# Designing a nanobody against a Nocardia IPT/TIG domain-containing protein

The target is an IPT/TIG domain-containing protein from Nocardia, or possibly one domain of it.

Target sequence: MAPVLTSLSPASGPATTFSSVVITGSGFSNVGPLSVFFGTKATTFTIDSDTQITAISPTGTGTVQVTVKAELDGTSNGLPFTYV

Starting nanobody, numbered sequentially along the chain: QVQLQESGGGLVQPGGSLRLSCAASGFTFSDYAVYWVRQAPEKGLEWVSTIEGKDGKPYYKDSVKGRFTVSRDNAKNTLYLQMNSLKPEDAAQYYCARNSEYYDEDYYRGQGTQVTVSS

This is the structural model for those sequences.
Amino acid sequence: MAPVLTSLSPASGPATTFSSVVITGSGFSNVGPLSVFFGTKATTFTIDSDTQITAISPTGTGTVQVTVKAELDGTSNGLPFTYV
Amino acid sequence: QVQLQESGGGLVQPGGSLRLSCAASGFTFSDYAVYWVRQAPEKGLEWVSTIEGKDGKPYYKDSVKGRFTVSRDNAKNTLYLQMNSLKPEDAAQYYCARNSEYYDEDYYRGQGTQVTVSS
């Protein structure tokens, strides 16, 4: 069953630096290979629990969709992250 | 190019032990979580265990917790799975795996190593 995302904290961040984003949802533990994407590129993250991931926002522009892909269970819904 | 090669499978009796190894190359091993997944005949792939990169935090499927131990040696680019108290339901082809780099890429896994448990 694919992961589900419910919120980002924060949902915006600097375009030119890295910052920490807490992703809240479900289905993050007990799954096979997992990736966090800001748009099309994977980023560094830690699985905190089945309901929380801490990720590092990459640099970028505009608004992108944040997704969590579980290779054996599918890709989550997207949540918008806006670069300021 | 990312390569993963599993070894150490074999035939054991119920209650027996095996240690699987996975040799990794083509990427900075310590930067990535690595996974054990398995597939029994006529079944889909099933997650077994994960070990995080530099800090080595392990995660386990509930049915193997307390029986299986995942570990890594970042200096040797090697992932291990110590399997104790093996049960017939553990029989499967075991693969080590790593996540994809980009949204539309497939994840990586090796050819697998077979674990057979006689009942």

All structures and binding effects described here are computed predictions, not experimental measurements.

## Design 1: E101P

Problem: Binder E101, in CDR3, only grazes target F37 and A42. Could you assess whether E101P makes a better or a worse binder?

Solution: A better binder, by prediction, and it becomes the incumbent, the design on which further changes are made. Proline grazes the same residues. Elsewhere, binder W47 now rests on target S29, binder E52 meets target I47, and binder K57 hydrogen-bonds to the target's D48 backbone, while binder S100 loses its bond to target E71. Proline restricts the backbone, so it may help by shaping CDR3.

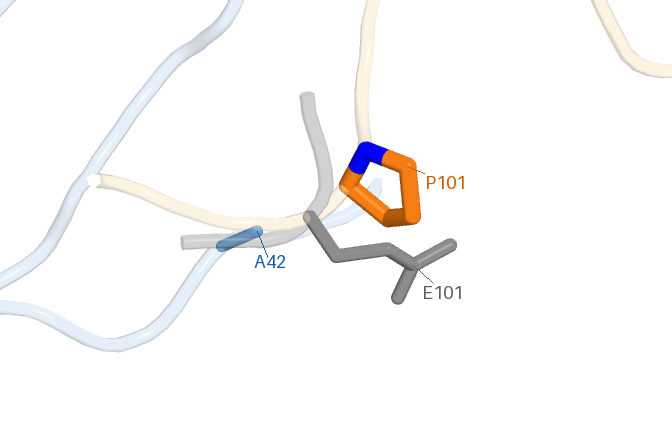
Close-up of E101P near target A42, with the old side chain in gray, the new one in orange and the target in blue. In every panel, a dashed line is a polar contact in that particular model; the text goes by what most predictions agree on, which may be fewer bonds.

## Design 2: K57N

Problem: Binder K57, in CDR2, hydrogen-bonds to the backbone of target D48. Which label fits K57N: beneficial, detrimental or neutral?

Solution: Strongly detrimental to predicted binding. N57 has no lasting contact with the target, and binder N99 stops packing against target P33. Asparagine is probably too short to reach the backbone that lysine finds.

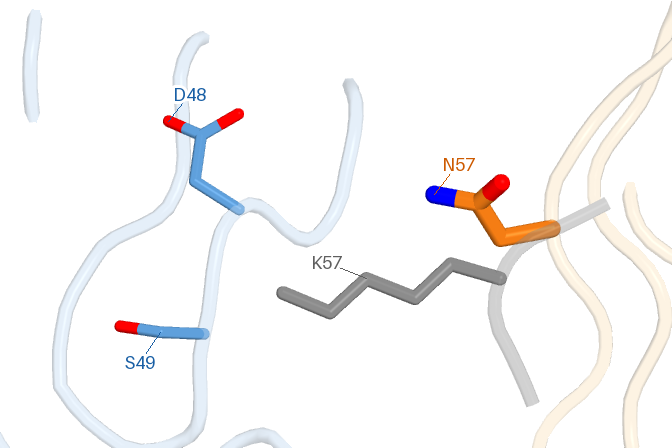
K57N beside target D48 and S49.

## Design 3: Y59H

Problem: Binder Y59, in CDR2, lies against target S29 and I47 and hydrogen-bonds to the backbone of I47 and D48. How does Y59H look for binding?

Solution: Poor; predicted binding deteriorates. Histidine merely brushes target N30. Binder W47 also loses target S29, and binder E52 loses both its packing and its bond to target I47. The smaller ring likely cannot span the distance that tyrosine and its hydroxyl cover.

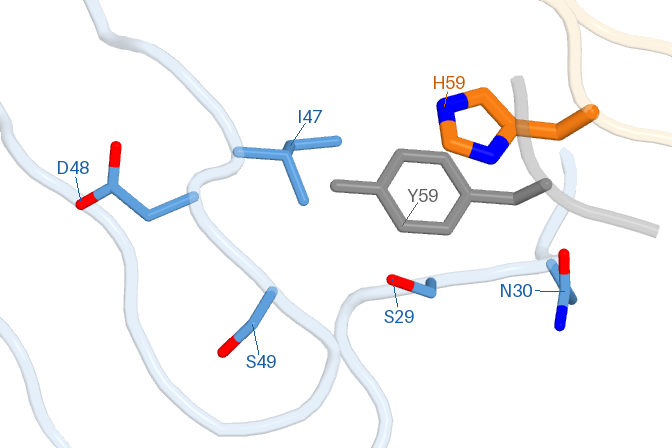
Y59H with target S29, N30, I47, D48 and S49.

## Design 4: N99Q

Problem: Binder N99, in CDR3, touches target P33 and L34 and hydrogen-bonds to the L34 backbone and to S35. Briefly: N99Q and binding?

Solution: Impairs it, in the model. Glutamine keeps target P33 and the L34 bond and reaches E71, but loses the S35 bond. The pose shifts: binder Y35 trades target G32 and L34 for E71, binder L45 leaves target L72, and the binder's D62 backbone bonds to target N30. One extra methylene seems enough to disturb a close fit.

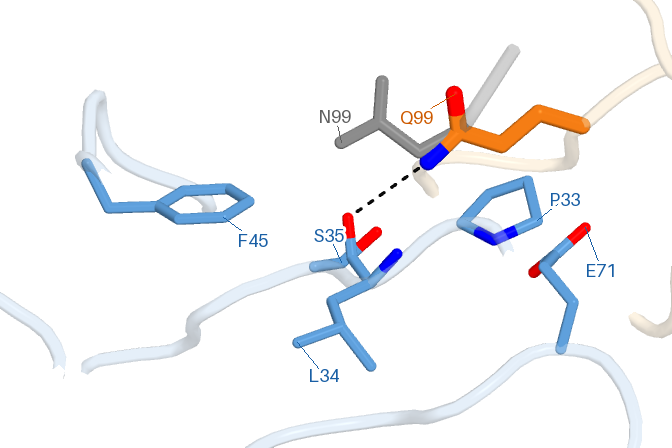
N99Q among target P33, L34, S35, F45 and E71.

## Design 5: S100E

Problem: Binder S100, in CDR3, hydrogen-bonds through its backbone to target S35. Would you judge whether S100E gives a better or a worse binder?

Solution: A far worse binder, as modelled, with no reliable placement on the target. Glutamate could in principle make the same backbone bond, so the likely trouble is a larger side chain where the loop needs a small one. Repulsion from nearby target E71 may add to it.

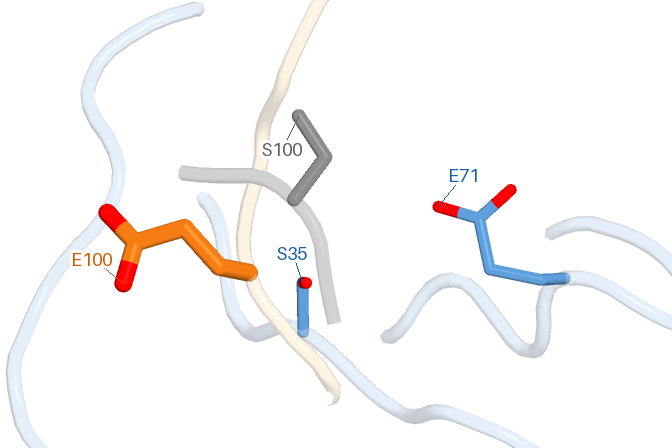
S100E laid onto the incumbent's pose, with target S35 and E71.

## Design 6: Y107N

Problem: Binder Y107, in CDR3, rests on target P33, E71 and L72. Is Y107N beneficial, detrimental or neutral?

Solution: Highly detrimental in the prediction, which yields no trustworthy bound arrangement. A small polar amide is probably a poor substitute for a broad ring against the nonpolar surfaces of proline and leucine.

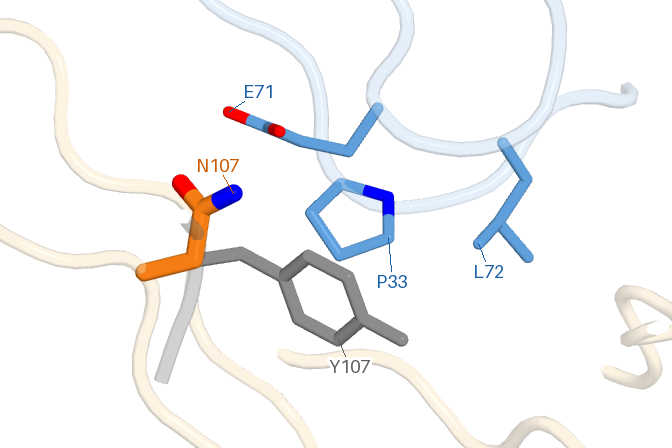
Y107N overlaid on the incumbent's pose, near target P33, E71 and L72.

## Design 7: Y103F

Problem: Binder Y103, in CDR3, contacts target F37 and T40, and its backbone hydrogen-bonds to target K69. How does Y103F look for binding?

Solution: Unremarkable, with predicted binding about the same, so the incumbent keeps Y103. Phenylalanine retains target F37 and the K69 bond but gives up T40. The hydroxyl and the T40 contact appear to contribute little.

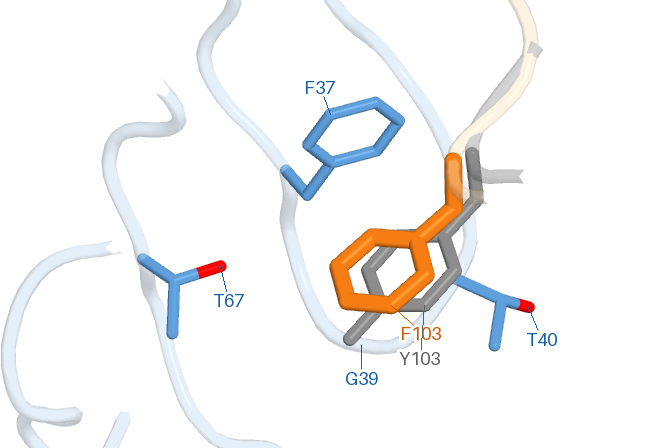
Y103F with target F37, G39, T40 and T67.

## Design 8: Y107R

Problem: The ring of binder Y107 covers target P33, E71 and L72. In short: Y107R and binding?

Solution: Impairs it severely, by prediction, and no dependable pose emerges. Arginine might seem a natural partner for target E71, but a flexible, charged chain apparently cannot replace a ring on this patch.

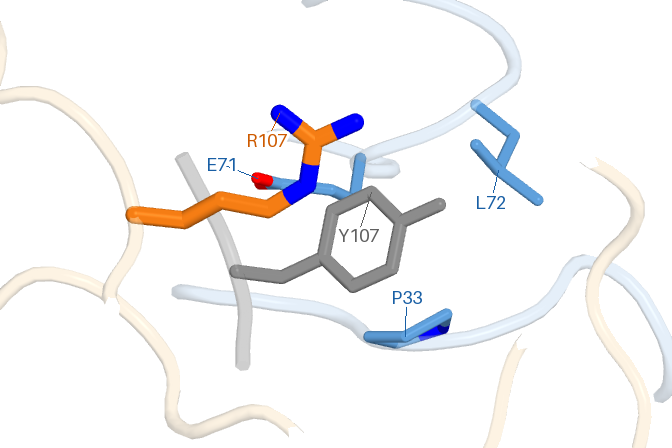
Y107R next to target P33, E71 and L72.

## Design 9: Y107F

Problem: Binder Y107 still sits against target P33, E71 and L72. Could you say whether Y107F makes a better or a worse binder?

Solution: A better binder, in the model, and the new incumbent. Phenylalanine touches the same residues, which suggests that the ring is what matters. The contacts do not explain the gain, though shedding the hydroxyl may make the ring easier to bury.

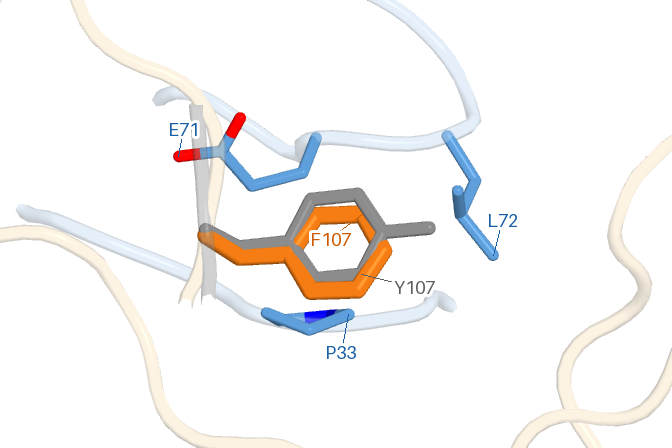
Y107F against target P33, E71 and L72.

## Design 10: Y35V

Problem: Binder Y35, in CDR1, lies over target G32 and P33 and hydrogen-bonds to the L34 backbone. Which label suits Y35V: beneficial, detrimental or neutral?

Solution: Very detrimental to computed binding, leaving the nanobody's placement uncertain. Valine is hydrophobic but short and has no hydroxyl, so it probably supplies neither the flat packing surface nor the hydrogen bond.

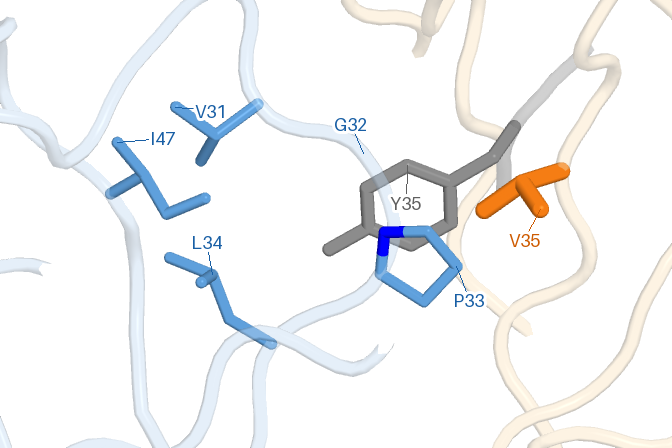
Y35V with target V31, G32, P33, L34 and I47.

## Design 11: S100H

Problem: Binder S100 meets target S35 through a hydrogen bond from its own backbone. How does binding look with S100H?

Solution: Very poor; predicted binding falls sharply, and no convincing complex forms. Histidine carries no negative charge yet fares like glutamate, which points to bulk or loop shape as the shared cause.

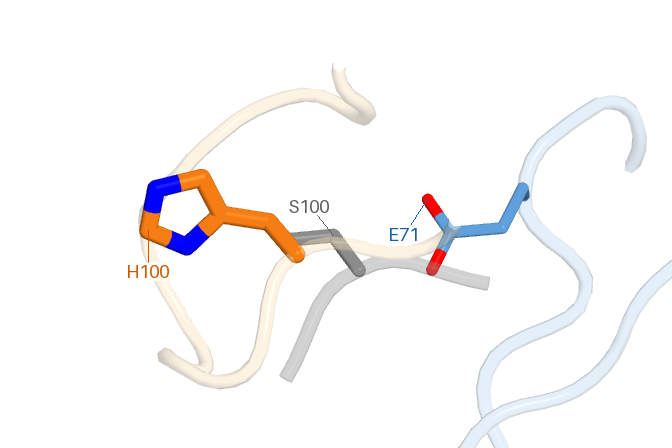
S100H near target E71.

## Design 12: R98F

Problem: Binder R98, at the base of CDR3, makes only glancing contact with target P33. Briefly: R98F and binding?

Solution: Impairs it greatly, as computed, with no well-defined pose. So faint a contact does not explain the loss. Arginine here often supports CDR3 in antibody domains, so the effect may be indirect.

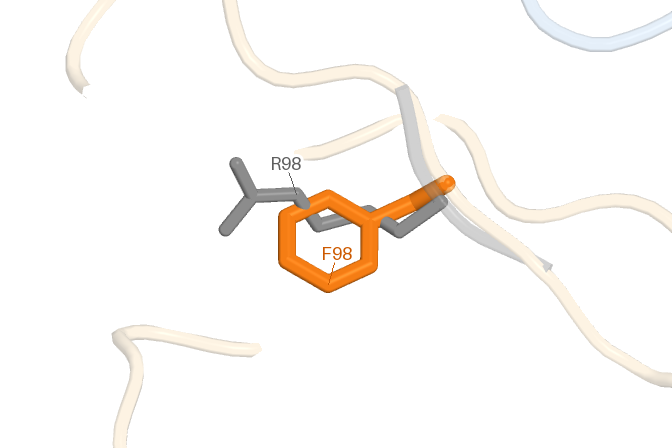
R98F laid onto the incumbent's pose, with no target residue close enough to draw.

## Design 13: Y59I

Problem: Binder Y59 leans on target S29 and I47 and hydrogen-bonds to the I47 backbone. May I ask whether Y59I gives a better or a worse binder?

Solution: A much worse binder, by prediction. Isoleucine keeps only target S29. Binder W47 loses that residue, and binder E52 no longer packs against target T46 and I47. Hydrophobicity alone seems insufficient: tyrosine's reach to the target backbone probably also holds neighbouring contacts in place.

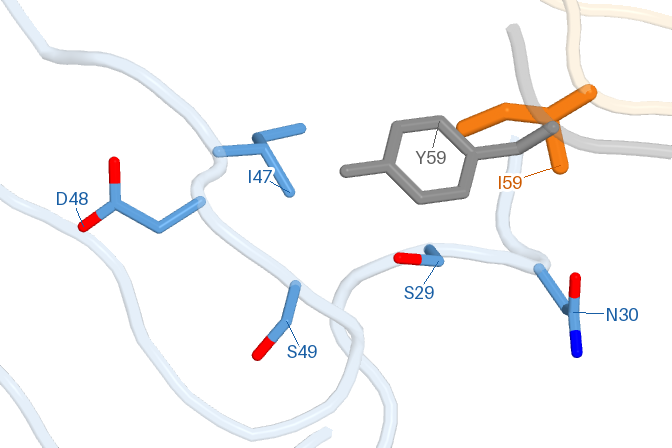
Y59I among target S29, N30, I47, D48 and S49.

## Design 14: F107I

Problem: Binder F107 presses against target P33, E71 and L72. Would you label F107I beneficial, detrimental or neutral?

Solution: Markedly detrimental to modelled binding. Isoleucine still touches target P33 and E71 but misses L72. A shorter, branched side chain likely cannot cover the whole patch as a flat aromatic ring does.

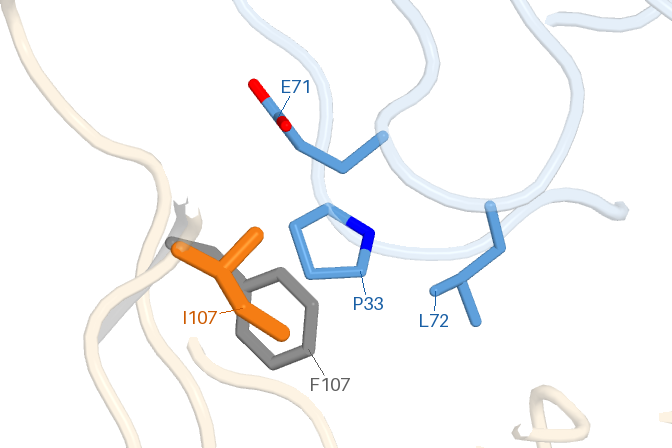
F107I beside target P33, E71 and L72.

## Design 15: E52N

Problem: Binder E52, in CDR2, contacts target T46 and I47 and hydrogen-bonds to the I47 backbone. How does E52N look for binding?

Solution: Promising: predicted binding improves, and this design becomes the incumbent. Asparagine keeps the packing and backbone bond at target I47 while letting go of T46. A compact, neutral amide may make that bond without the cost of stripping water from a charge or placing it near acidic target D48.

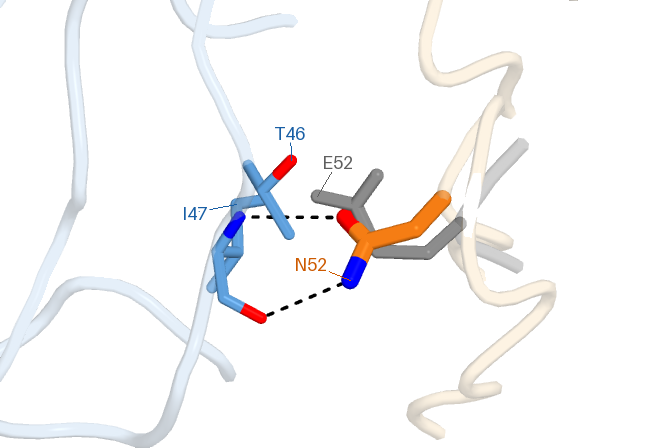
E52N with target T46 and I47.

## Design 16: N52H

Problem: Binder N52 nestles against target I47 and hydrogen-bonds to its backbone. N52H and binding?

Solution: Impairs it badly, in the prediction. Histidine still touches target I47 but loses the bond. Binder K57 and Y59 lose their bonds to target D48 and I47 respectively, and binder W47 leaves target S29. New contacts, binder V37 with target L72 and binder Y103 with target T40, do not compensate. The ring may wedge CDR2 away from the target strand.

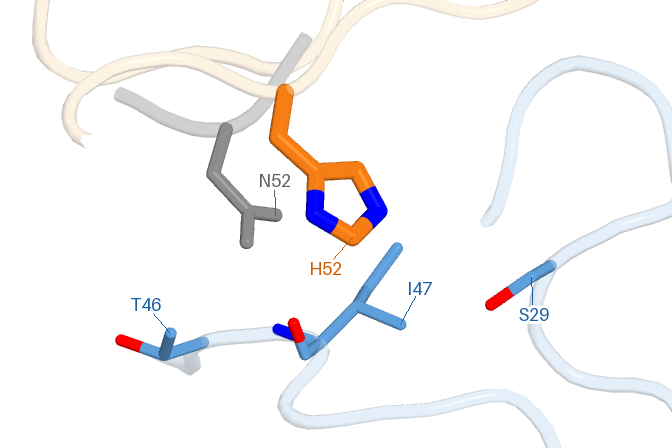
N52H near target S29, T46 and I47.

## Design 17: Y35D

Problem: Binder Y35 covers target G32 and P33 while bonding to the L34 backbone. Could you assess whether Y35D makes a better or a worse binder?

Solution: A far worse binder, as predicted, with no credible bound position. Aspartate can accept hydrogen bonds, but it is probably too short to reach the target backbone, and it puts a charge where a ring used to pack.

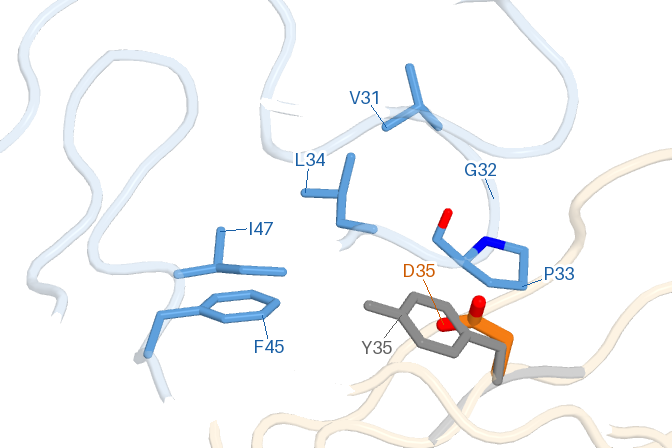
Y35D placed on the incumbent's pose, with target V31, G32, P33, L34, F45 and I47.

## Design 18: Y59R

Problem: Binder Y59 touches target S29 and I47 and bonds to the backbone of I47 and D48. Which is Y59R: beneficial, detrimental or neutral?

Solution: Strongly detrimental to expected binding. Arginine keeps the packing but makes neither hydrogen bond. Binder W47 and N52 lose their packing against target S29 and I47 respectively, although the binder's E105 backbone gains a bond to target K69. Length seems not to be enough without tyrosine's rigidly positioned hydroxyl.

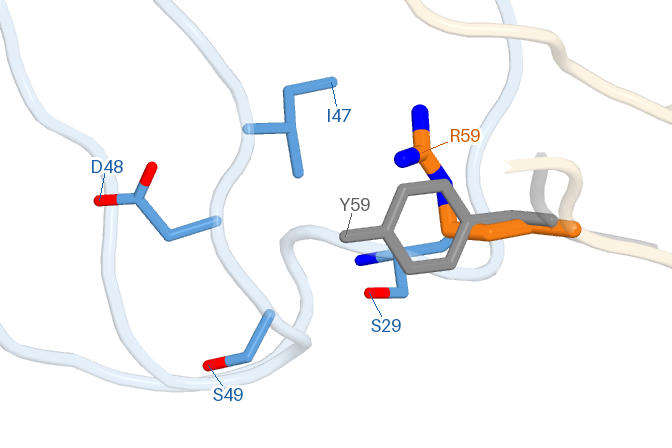
Y59R with target S29, I47, D48 and S49.

## Design 19: Y35K

Problem: Binder Y35 rests on target G32 and P33 and hydrogen-bonds to the L34 backbone. What is the outlook for binding with Y35K?

Solution: Poor; predicted binding deteriorates steeply, and the model settles on no reliable pose. Lysine is long and can donate hydrogen bonds, but it is flexible and charged. As with valine and aspartate, losing both ring and hydroxyl is the likely cause.

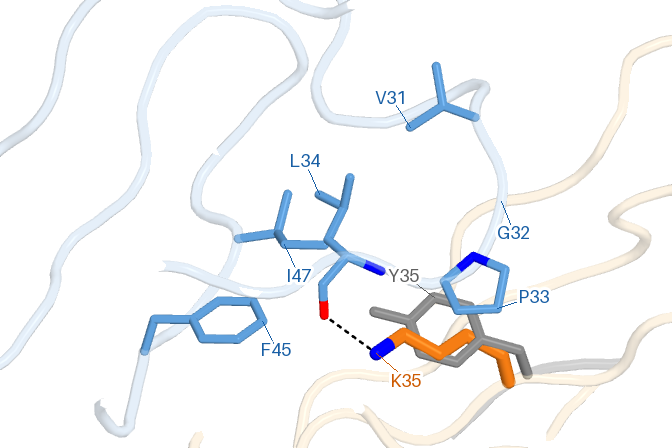
Y35K among target V31, G32, P33, L34, F45 and I47.

## What this target wants from a binder

The best design carries E52N/E101P/Y107F. It is predicted to bind far better than the starting nanobody, and its interface is modelled with confidence.

Final sequence: QVQLQESGGGLVQPGGSLRLSCAASGFTFSDYAVYWVRQAPEKGLEWVSTINGKDGKPYYKDSVKGRFTVSRDNAKNTLYLQMNSLKPEDAAQYYCARNSPYYDEDFYRGQGTQVTVSS

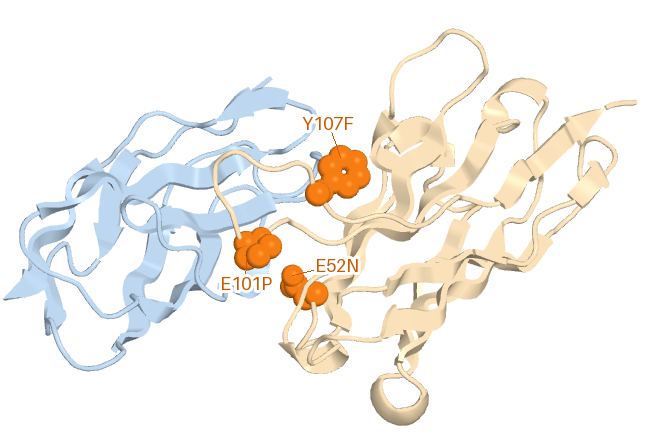
The whole final complex, with the target in pale blue, the binder in pale orange and the side chains of E52N/E101P/Y107F as orange spheres.

The predictions favor aromatic rings around target P33. At binder position 35 they prefer tyrosine, which also bonds to the target's L34 backbone. At binder position 107 they prefer phenylalanine, which spans target P33, E71 and L72. Binder position 103, against target F37, accepts either ring.

They also favor well-placed hydrogen bonds from CDR2 to the backbone of target I47 and D48. Among the residues tried, the binder does best with a compact amide at 52, a long lysine at 57 and tyrosine at 59. In CDR3, the short polar N99 and small S100 suit the fit around target S35, while R98 and P101 probably help through loop shape.

Binder framework residues complete the interface, with W47 along target S29 to G32 and L45 on target L72, though neither is varied here. Also untested is binder D106, whose negative charge lies close to that of target E71.

The predictions argue against removing the rings at binder positions 35, 59 and 107, enlarging 99 or 100, shortening 57, putting histidine at 52 or 59, and swapping R98 for phenylalanine. Overall, they favor flat packing surfaces and side chains of just the length and shape to reach the target's backbone.